The target is a SnoaL-like domain-containing protein from Pseudomonadota. The site of interest spans the end of a helix, neighbouring strands and several loops, where arginines and glutamines lie among hydrophobic side chains.

Target sequence: MSMDTDPIRRFLHTQAACWNAGDKAGFLSAYREAAPAGLTIEYVGQPASDGWPVLDAMWARQNAAIAIEEVALIVNGNEAACHNRNLVRGTERAIETIELYRFDSEGRLAVRYFIARP

The binder is a 123-residue nanobody, numbered sequentially rather than by an antibody scheme, and it starts as: EVQLLESGGGEVQPGGSLRLSCAASGFTVSKNYMSWYRQAPGKQREWVSTIEEDGKINYAESVKGRFTISRDNAKNTLYLQMSSLRAEDTAVYYCAKLESEDEGYYYPFFPYWGQGTLVTVKP

The predicted pose of the binder on its target:
Amino acid sequence: MSMDTDPIRRFLHTQAACWNAGDKAGFLSAYREAAPAGLTIEYVGQPASDGWPVLDAMWARQNAAIAIEEVALIVNGNEAACHNRNLVRGTERAIETIELYRFDSEGRLAVRYFIARP
Amino acid sequence: EVQLLESGGGEVQPGGSLRLSCAASGFTVSKNYMSWYRQAPGKQREWVSTIEEDGKINYAESVKGRFTISRDNAKNTLYLQMSSLRAEDTAVYYCAKLESEDEGYYYPFFPYWGQGTLVTVKP
Repeated sequence: MSMDTDPIRRFLHTQAACWNAGDKAGFLSAYREAAPAGLTIEYVGQPASDGWPVLDAMWARQNAAIAIEEVALIVNGNEAACHNRNLVRGTERAIETIELYRFDSEGRLAVRYFIARP
Repeated sequence: EVQLLESGGGEVQPGGSLRLSCAASGFTVSKNYMSWYRQAPGKQREWVSTIEEDGKINYAESVKGRFTISRDNAKNTLYLQMSSLRAEDTAVYYCAKLESEDEGYYYPFFPYWGQGTLVTVKP
């Protein structure tokens, strides 16, 4: 991983690296550092909700089966858009996502997931 | 309701064999990616083998040549034939189904997990 001086790039790369390494504590710590005042997660098409139970469920359900490959990441100000390929272990299948991250001045993070091929 | 019910675990001597079964209900096994995973004490759950809808099969390197995944479409059941078992194969074995793309919502695909069946290879 190249040296990231942008805190948003650093967060996104860190949480993905921890996910791929099976490091739950590091993964959650990255989110706690990024979102000290709160985290919301929305799967587009469903209501946004408290992100902490969502991250725990995501880890419990998916971490063993899914590896993350970043395809593209664009950061502009306090927002980021990331295209990830979510690789299903033991197959050639990938689930494509576009992920939007918005950081506010009060320390809150809002994440929105667009999942390809609903 | 999706259900995955593993069975066939037990104690076995080194070099022995076991056949694990995963009876599925609420979906069609042959129309889904089906996998086996295992979790040894104190370790993270790890992938073992996958059979895809079209019958394509892959194995983790650690089990290749010793384990065989298969399915019986008439019984809607997934199998794992394990042979040449070693102490390091001791684990809880889990059956998993990846949610198919045609289930209609903007959700990430999730594995559904069974409860697991314990395999103990004696020292």

Every structure and outcome here comes from computational prediction, with nothing measured in a laboratory. Each candidate is made from, and compared with, the best sequence so far, called the working design.

Y112Q, in the binder's CDR3 loop, seems to leave predicted affinity intact. Tyrosine and glutamine both only graze the target's Arg61, so the ring probably has little to contribute here. The edit is not kept.

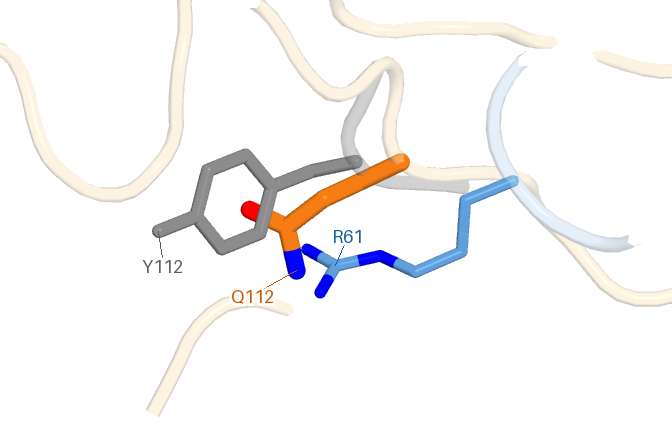
Y112Q beside the target's Arg61, with the old side chain in gray, the new one in orange and the target in blue. These views use one predicted model apiece and draw its polar contacts as dashes; the text follows the consensus of the predictions, so the two can differ.

The binder is altered by P108W in CDR3, and its modelled grip stays about as it was. Proline rests against the target's Tyr43 and Ile115, while tryptophan keeps Ile115 and exchanges Tyr43 for Asn86. The larger ring apparently just trades one contact for another, and the working design retains proline.

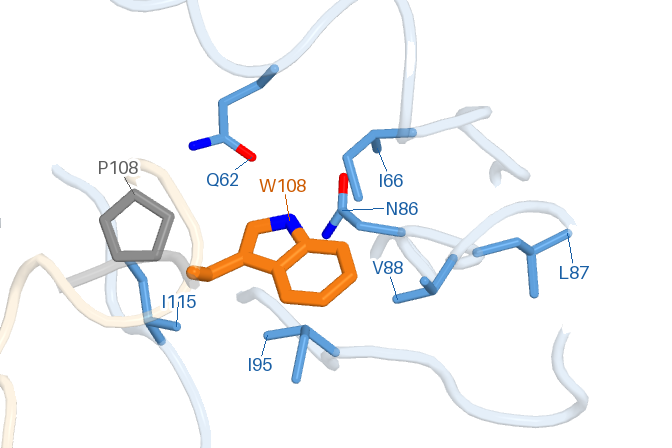
P108W among target residues including Asn86, Val88, Ile95 and Ile115.

Against the target, T50S in CDR2 makes for a far worse predicted binder. Threonine lies against the target's Thr91, whereas the serine candidate cannot be placed with confidence. Only a methyl group is removed, which suggests that a close fit matters here. Threonine stays.

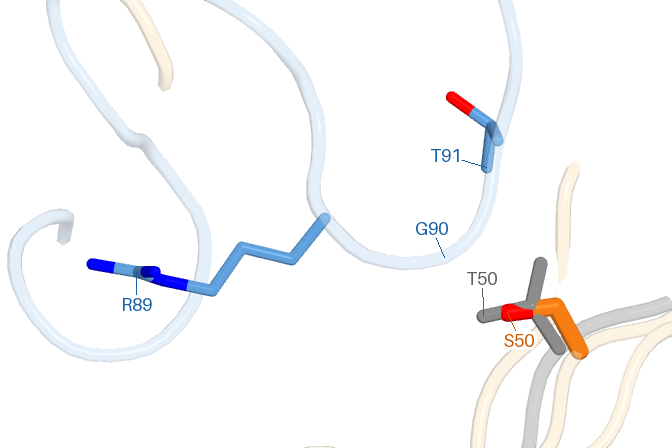
T50S next to the target's Arg89, Gly90 and Thr91.

When E53Y in CDR2 and Y107H in CDR3 are applied, binding is expected to weaken. The binder's Glu53 has no stable partner, but its Tyr107 both touches and hydrogen-bonds to the target's Gln46. A shorter histidine might not reach as well, though the candidate has no reliable pose and neither edit can be blamed alone. Both are dropped.

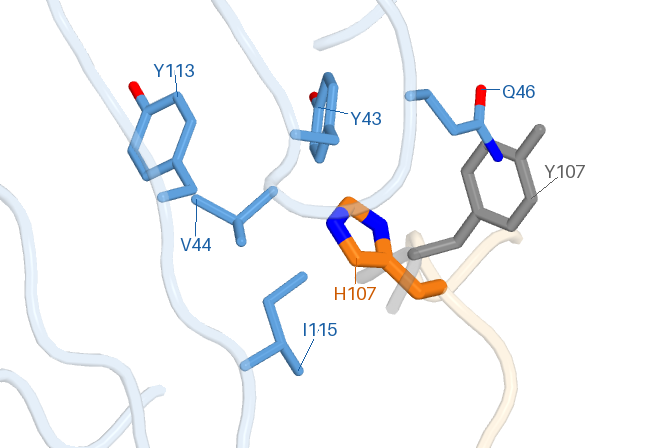
Y107H with the target's Tyr43, Val44, Gln46, Tyr113 and Ile115.

As a result of L98N and F109P, both in CDR3, predicted affinity is reduced. Beforehand, the binder's Leu98 brushes the target's Val88, and its Phe109 leans on the target's Ile95. The pair removes two large hydrophobic side chains and constrains the backbone, but the resulting placement is too uncertain to show which matters. Neither is kept.

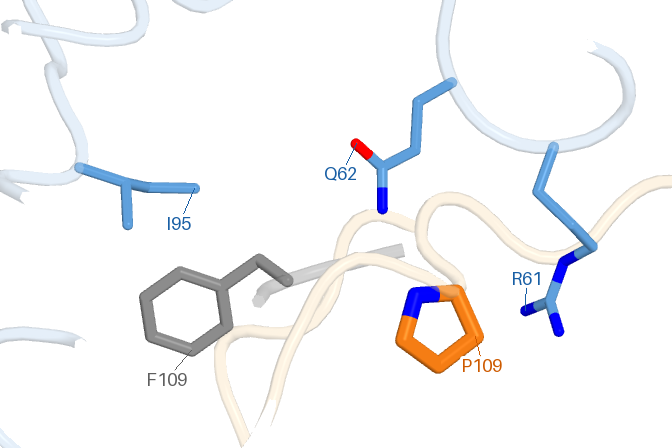
F109P laid onto the earlier design's pose, near the target's Arg61, Gln62 and Ile95.

F110I in CDR3 appears to make little difference to computed affinity. Phenylalanine contacts the target's Arg61 and Gln62, while isoleucine reaches only Arg61, and the binder's Trp113 also leaves the target's Ala64. These losses seem tolerable in this pose, but with no gain the working design is unchanged.

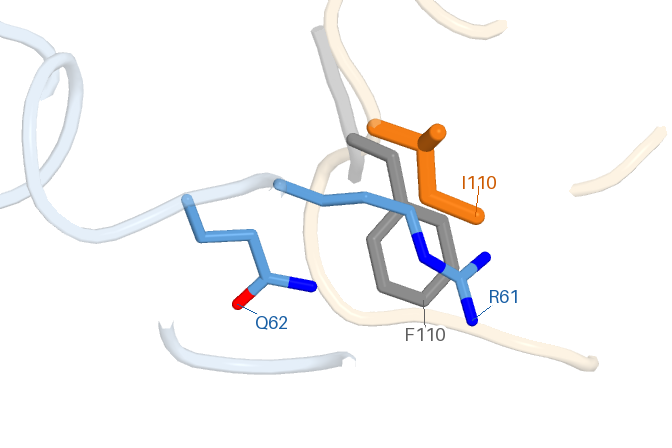
F110I beside the target's Arg61 and Gln62.

The next candidate carries E53Q in CDR2, and its predicted hold on the target is much the same. Neither glutamate nor glutamine makes a lasting contact, which may be why removing the charge matters so little. Glutamate remains.

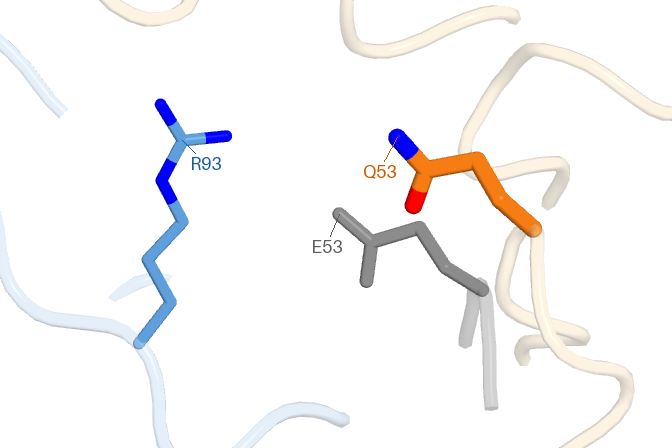
E53Q shown with the target's Arg93.

F109N in CDR3 makes for a far better predicted binder. Phenylalanine's contact with the target's Ile95 gives way to a backbone hydrogen bond with Arg61 on the helix. Nearby, the binder's Pro108 gains its own backbone bond to Arg61 and leaves the target's Ile115. The binder's Tyr107 now meets both Ile115 and Gln62, and its Phe110 stops pressing against Arg61.

Asparagine readily adopts turn conformations, so it plausibly lets the loop settle with its backbone facing the helix. This candidate becomes the working design.

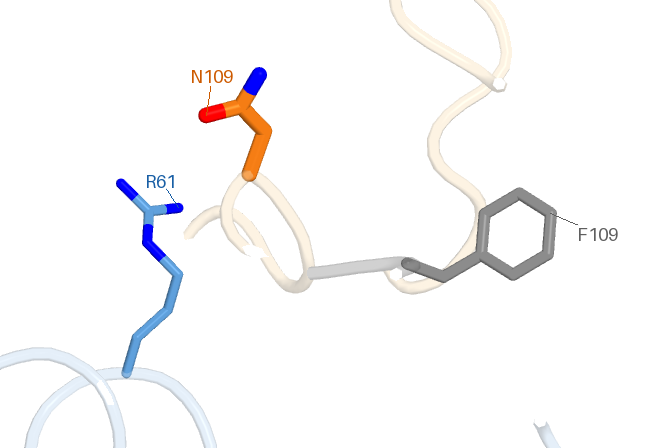
F109N near the target's Arg61, with the old binder laid onto the new pose.

When Y33D in CDR1 and E99P in CDR3 are applied, modelled binding strengthens. The binder's Tyr33 lies against the target's Thr91 and Arg93, and the aspartate replacing it forms a salt bridge with Arg93. The binder's Glu99 gives up its own bridge to that arginine, with proline making a backbone hydrogen bond instead, and its Tyr107 gains contact with the target's Tyr43.

The acidic partner of Arg93 thus moves between loops, while proline may stiffen CDR3. The credit cannot be divided, and both edits are carried forward.

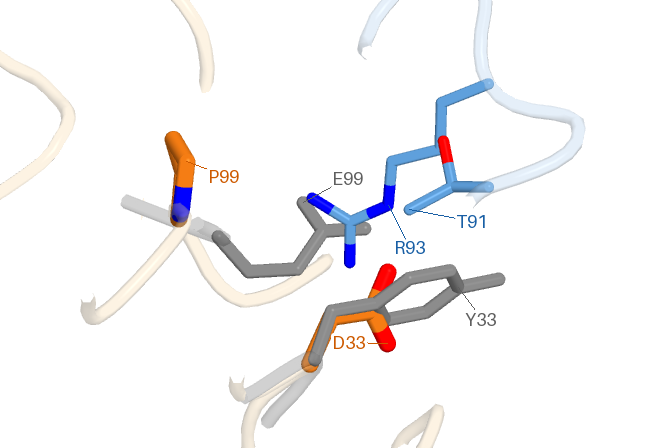
Y33D and E99P with the target's Thr91 and Arg93.

As a result of Y105F and N109G in CDR3, much predicted affinity is lost. Either ring at binder position 105 contacts the target's Ile95, while glycine at 109 only skims Arg61 and lacks asparagine's backbone bond to it. A more flexible loop is a plausible cause, although the missing tyrosine hydroxyl may also count. The pair is discarded.

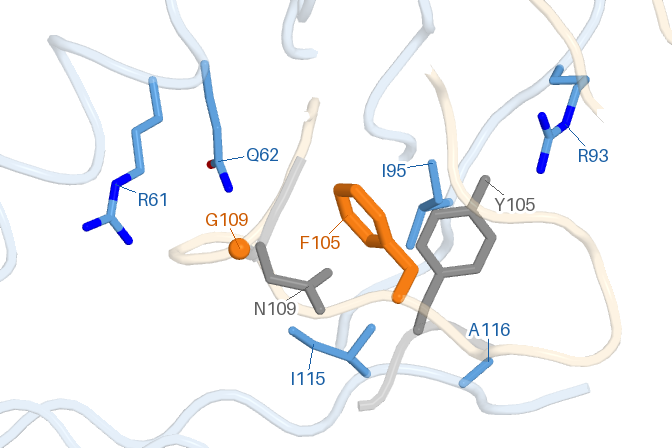
Y105F and N109G among target residues including Arg61, Gln62, Arg93 and Ile95.

T50L in CDR2 seems to diminish computed affinity sharply. In the working design, threonine sits against the target's Gly90, whereas leucine meets Thr91. The binder's Tyr107 gains hydrogen bonds to the target's Gln62 and Asn86, but these do not compensate. Leucine may fit poorly against this target loop, and it is not adopted.

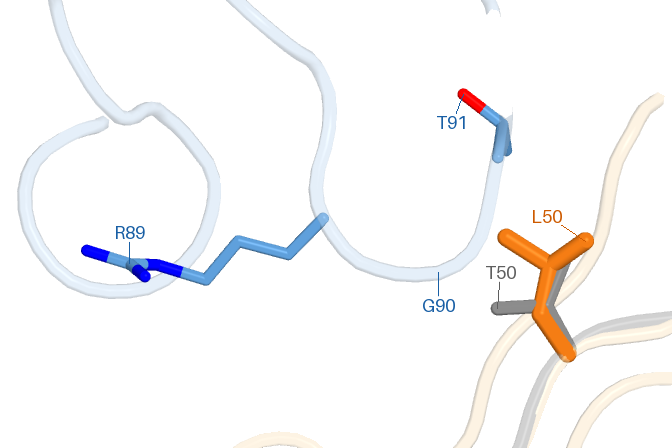
T50L beside the target's Arg89, Gly90 and Thr91.

The binder is altered by P111L in CDR3, and its predicted grip loosens greatly. Proline nestles against the target's Arg61, Gln62 and Ala65, with a backbone hydrogen bond to Arg61. Leucine retains only that bond and the Gln62 contact. Hydrogen bonds also vanish from the binder's Gln44 to the target's Gly22, and from its Phe110 to Gln62. The compact ring probably holds the loop against the helix, and proline is retained.

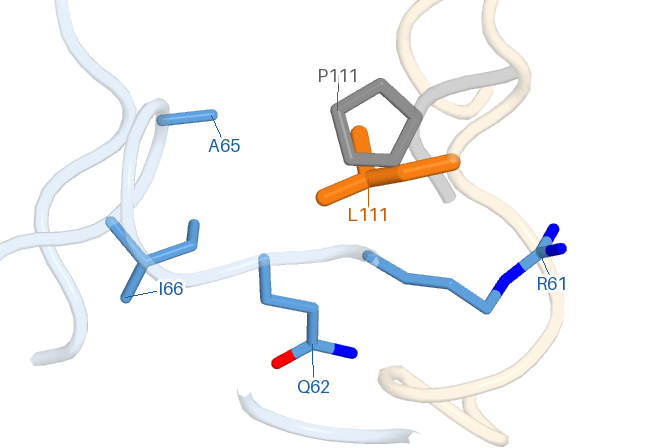
P111L with the target's Arg61, Gln62, Ala65 and Ile66.

Against the target, D33G in CDR1 makes for a worse predicted binder. The salt bridge to the target's Arg93 disappears, and glycine offers no consistent contact in its place. This single edit supports a role for the aspartate, which stays, though it does not reveal what E99P contributes.

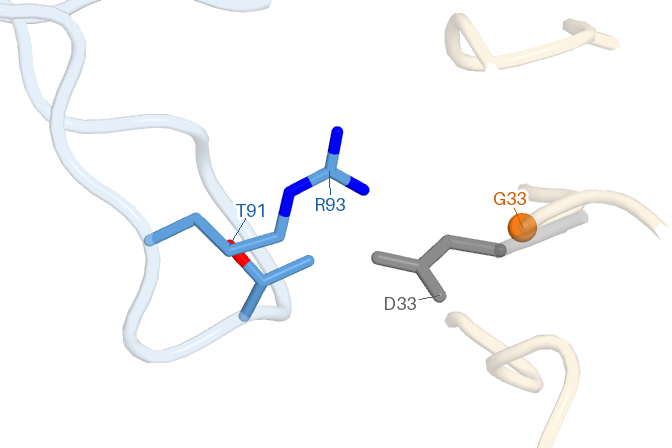
D33G near the target's Thr91 and Arg93.

When E52Y is applied in CDR2, binding is predicted to weaken. Tyrosine keeps glutamate's contact with the target's Thr91 and adds a hydrogen bond to the backbone of Glu92. However, the binder's Tyr37 leaves the target's Ala64, its Thr50 leaves Gly90, and its Gln44 loses the bond to Gly22. The bulky ring may nudge the whole binder out of position, and the edit is set aside.

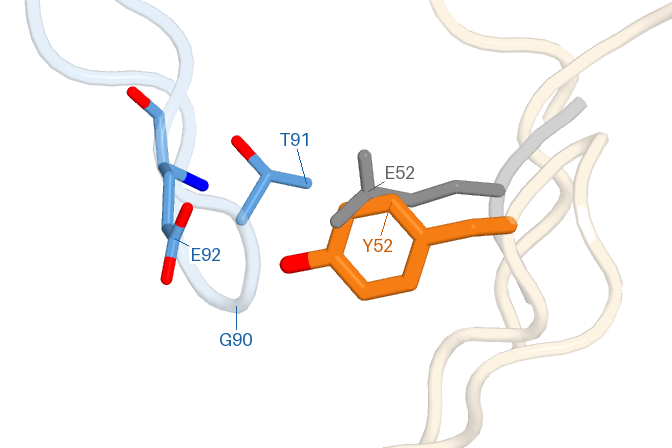
E52Y alongside the target's Gly90, Thr91 and Glu92.

As a result of T50I in CDR2, computed affinity falls steeply. Isoleucine touches the target's Gly90 just as threonine does, so the contacts do not explain the drop. Taken with serine and leucine, it suggests that the position needs threonine's combination of small size, branching and a hydroxyl. The working design stands.

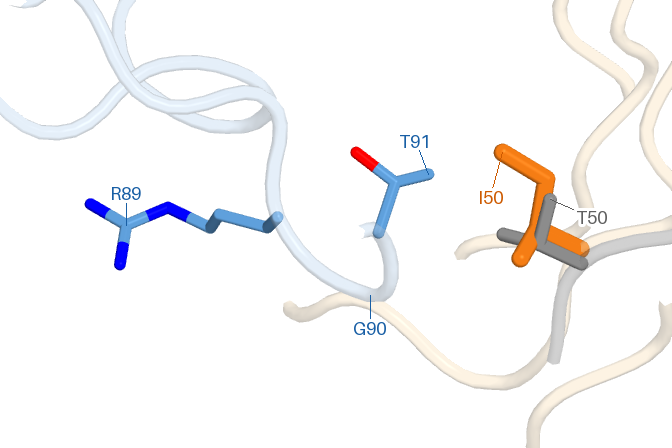
T50I with the target's Arg89, Gly90 and Thr91.

P108N in CDR3 seems to enhance predicted affinity. At this stage proline's only steady contact is with the target's Tyr43. Asparagine instead makes a backbone hydrogen bond to Arg61, and the binder's Tyr107 gains one to Gln62. Releasing proline's constraint in favor of a small, turn-friendly residue may help the loop follow the helix. The edit joins the working design.

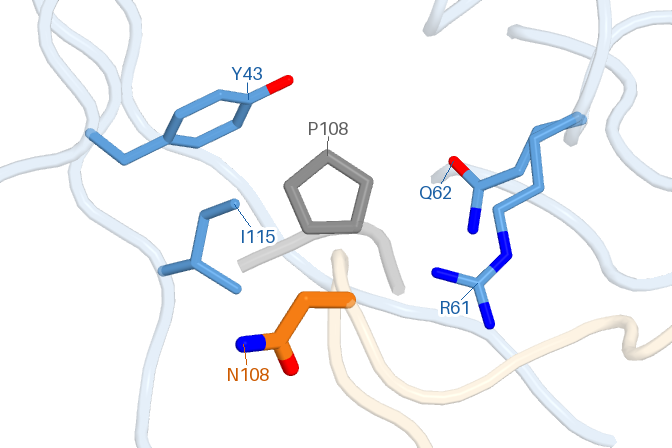
P108N among the target's Tyr43, Arg61, Gln62 and Ile115.

With P111A in CDR3, the binder's modelled hold becomes far weaker. Alanine makes a backbone hydrogen bond to the target's Gln62, but loses proline's bond to Arg61 and its snug fit on the helix. The binder's Tyr105 also leaves the target's Val88 and Arg93, and its Tyr106 leaves Arg117, although its Pro99 regains a backbone bond to Arg93. Since both smaller and larger replacements fare badly, the ring itself probably matters, and it is kept.

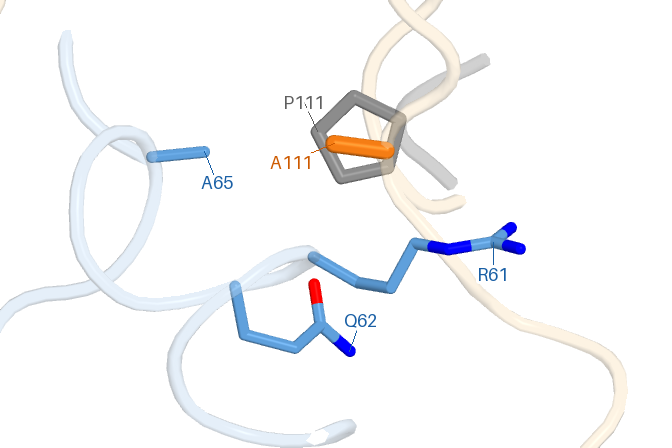
P111A beside the target's Arg61, Gln62 and Ala65.

Together, L98V and Y107W in CDR3 make for a far worse predicted binder. Valine sits more firmly on the target's Val88 than leucine does. Tryptophan keeps the target's Tyr43 and reaches Val54, Ala57 and Met58, but gives up Ile115 and the backbone bond to Gln62. The binder's Tyr105 and Tyr106 change partners too, which suggests a displaced loop. Neither edit is tested alone, and neither is kept.

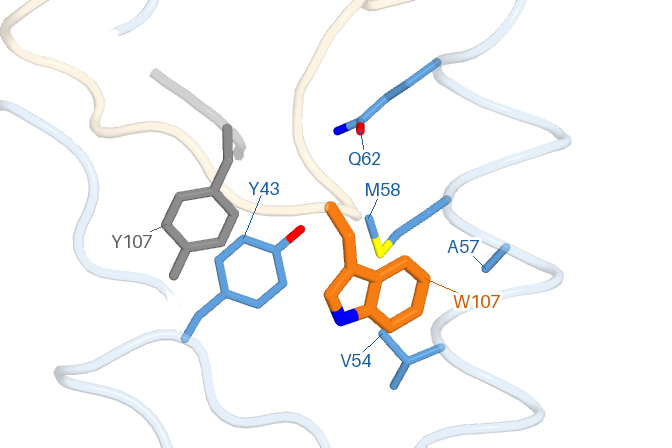
Y107W with the target's Tyr43, Val54, Ala57, Met58 and Gln62, with the old binder laid onto the new pose.

The best design overall carries Y33D, E99P, P108N and F109N. Its interface is modelled with confidence, and it is predicted to bind far better than the start.

Final sequence: EVQLLESGGGEVQPGGSLRLSCAASGFTVSKNDMSWYRQAPGKQREWVSTIEEDGKINYAESVKGRFTISRDNAKNTLYLQMSSLRAEDTAVYYCAKLPSEDEGYYYNNFPYWGQGTLVTVKP

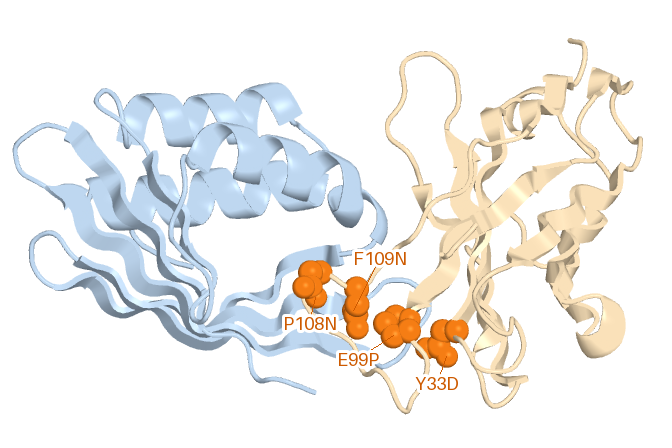
The whole final complex, with the target in pale blue, the binder in pale orange and the side chains that differ from the start as orange spheres.

The predictions favor a binder whose CDR3 backbone hydrogen-bonds to the target's Arg61 and Gln62, with asparagine at binder positions 108 and 109 and proline at 111. Aromatic side chains cover the adjoining surface: the binder's Tyr105 and Phe110 lie on the target's Val88 and Ile95, its Tyr106 on the stretch from Ile115 to Pro118, and its Tyr107 on Tyr43 and Ile115.

They also favor aspartate at binder position 33, facing the target's Arg93, and threonine at 50, against Gly90. In the final model, the binder's Lys56 pairs with the target's Glu92, while its framework residues Tyr37, Gln44, Arg45, Trp47 and Trp113 supply further contacts, though none of these is tested by an edit.

The changes to avoid are replacing the binder's Thr50 or Pro111, removing the acid at 33 and placing a bulky ring at 52. Glycine or proline at 109 and histidine or tryptophan at 107 are also suspect, on the weaker evidence of paired edits. An added contact is not expected to help if it pulls the binder away from those it already makes.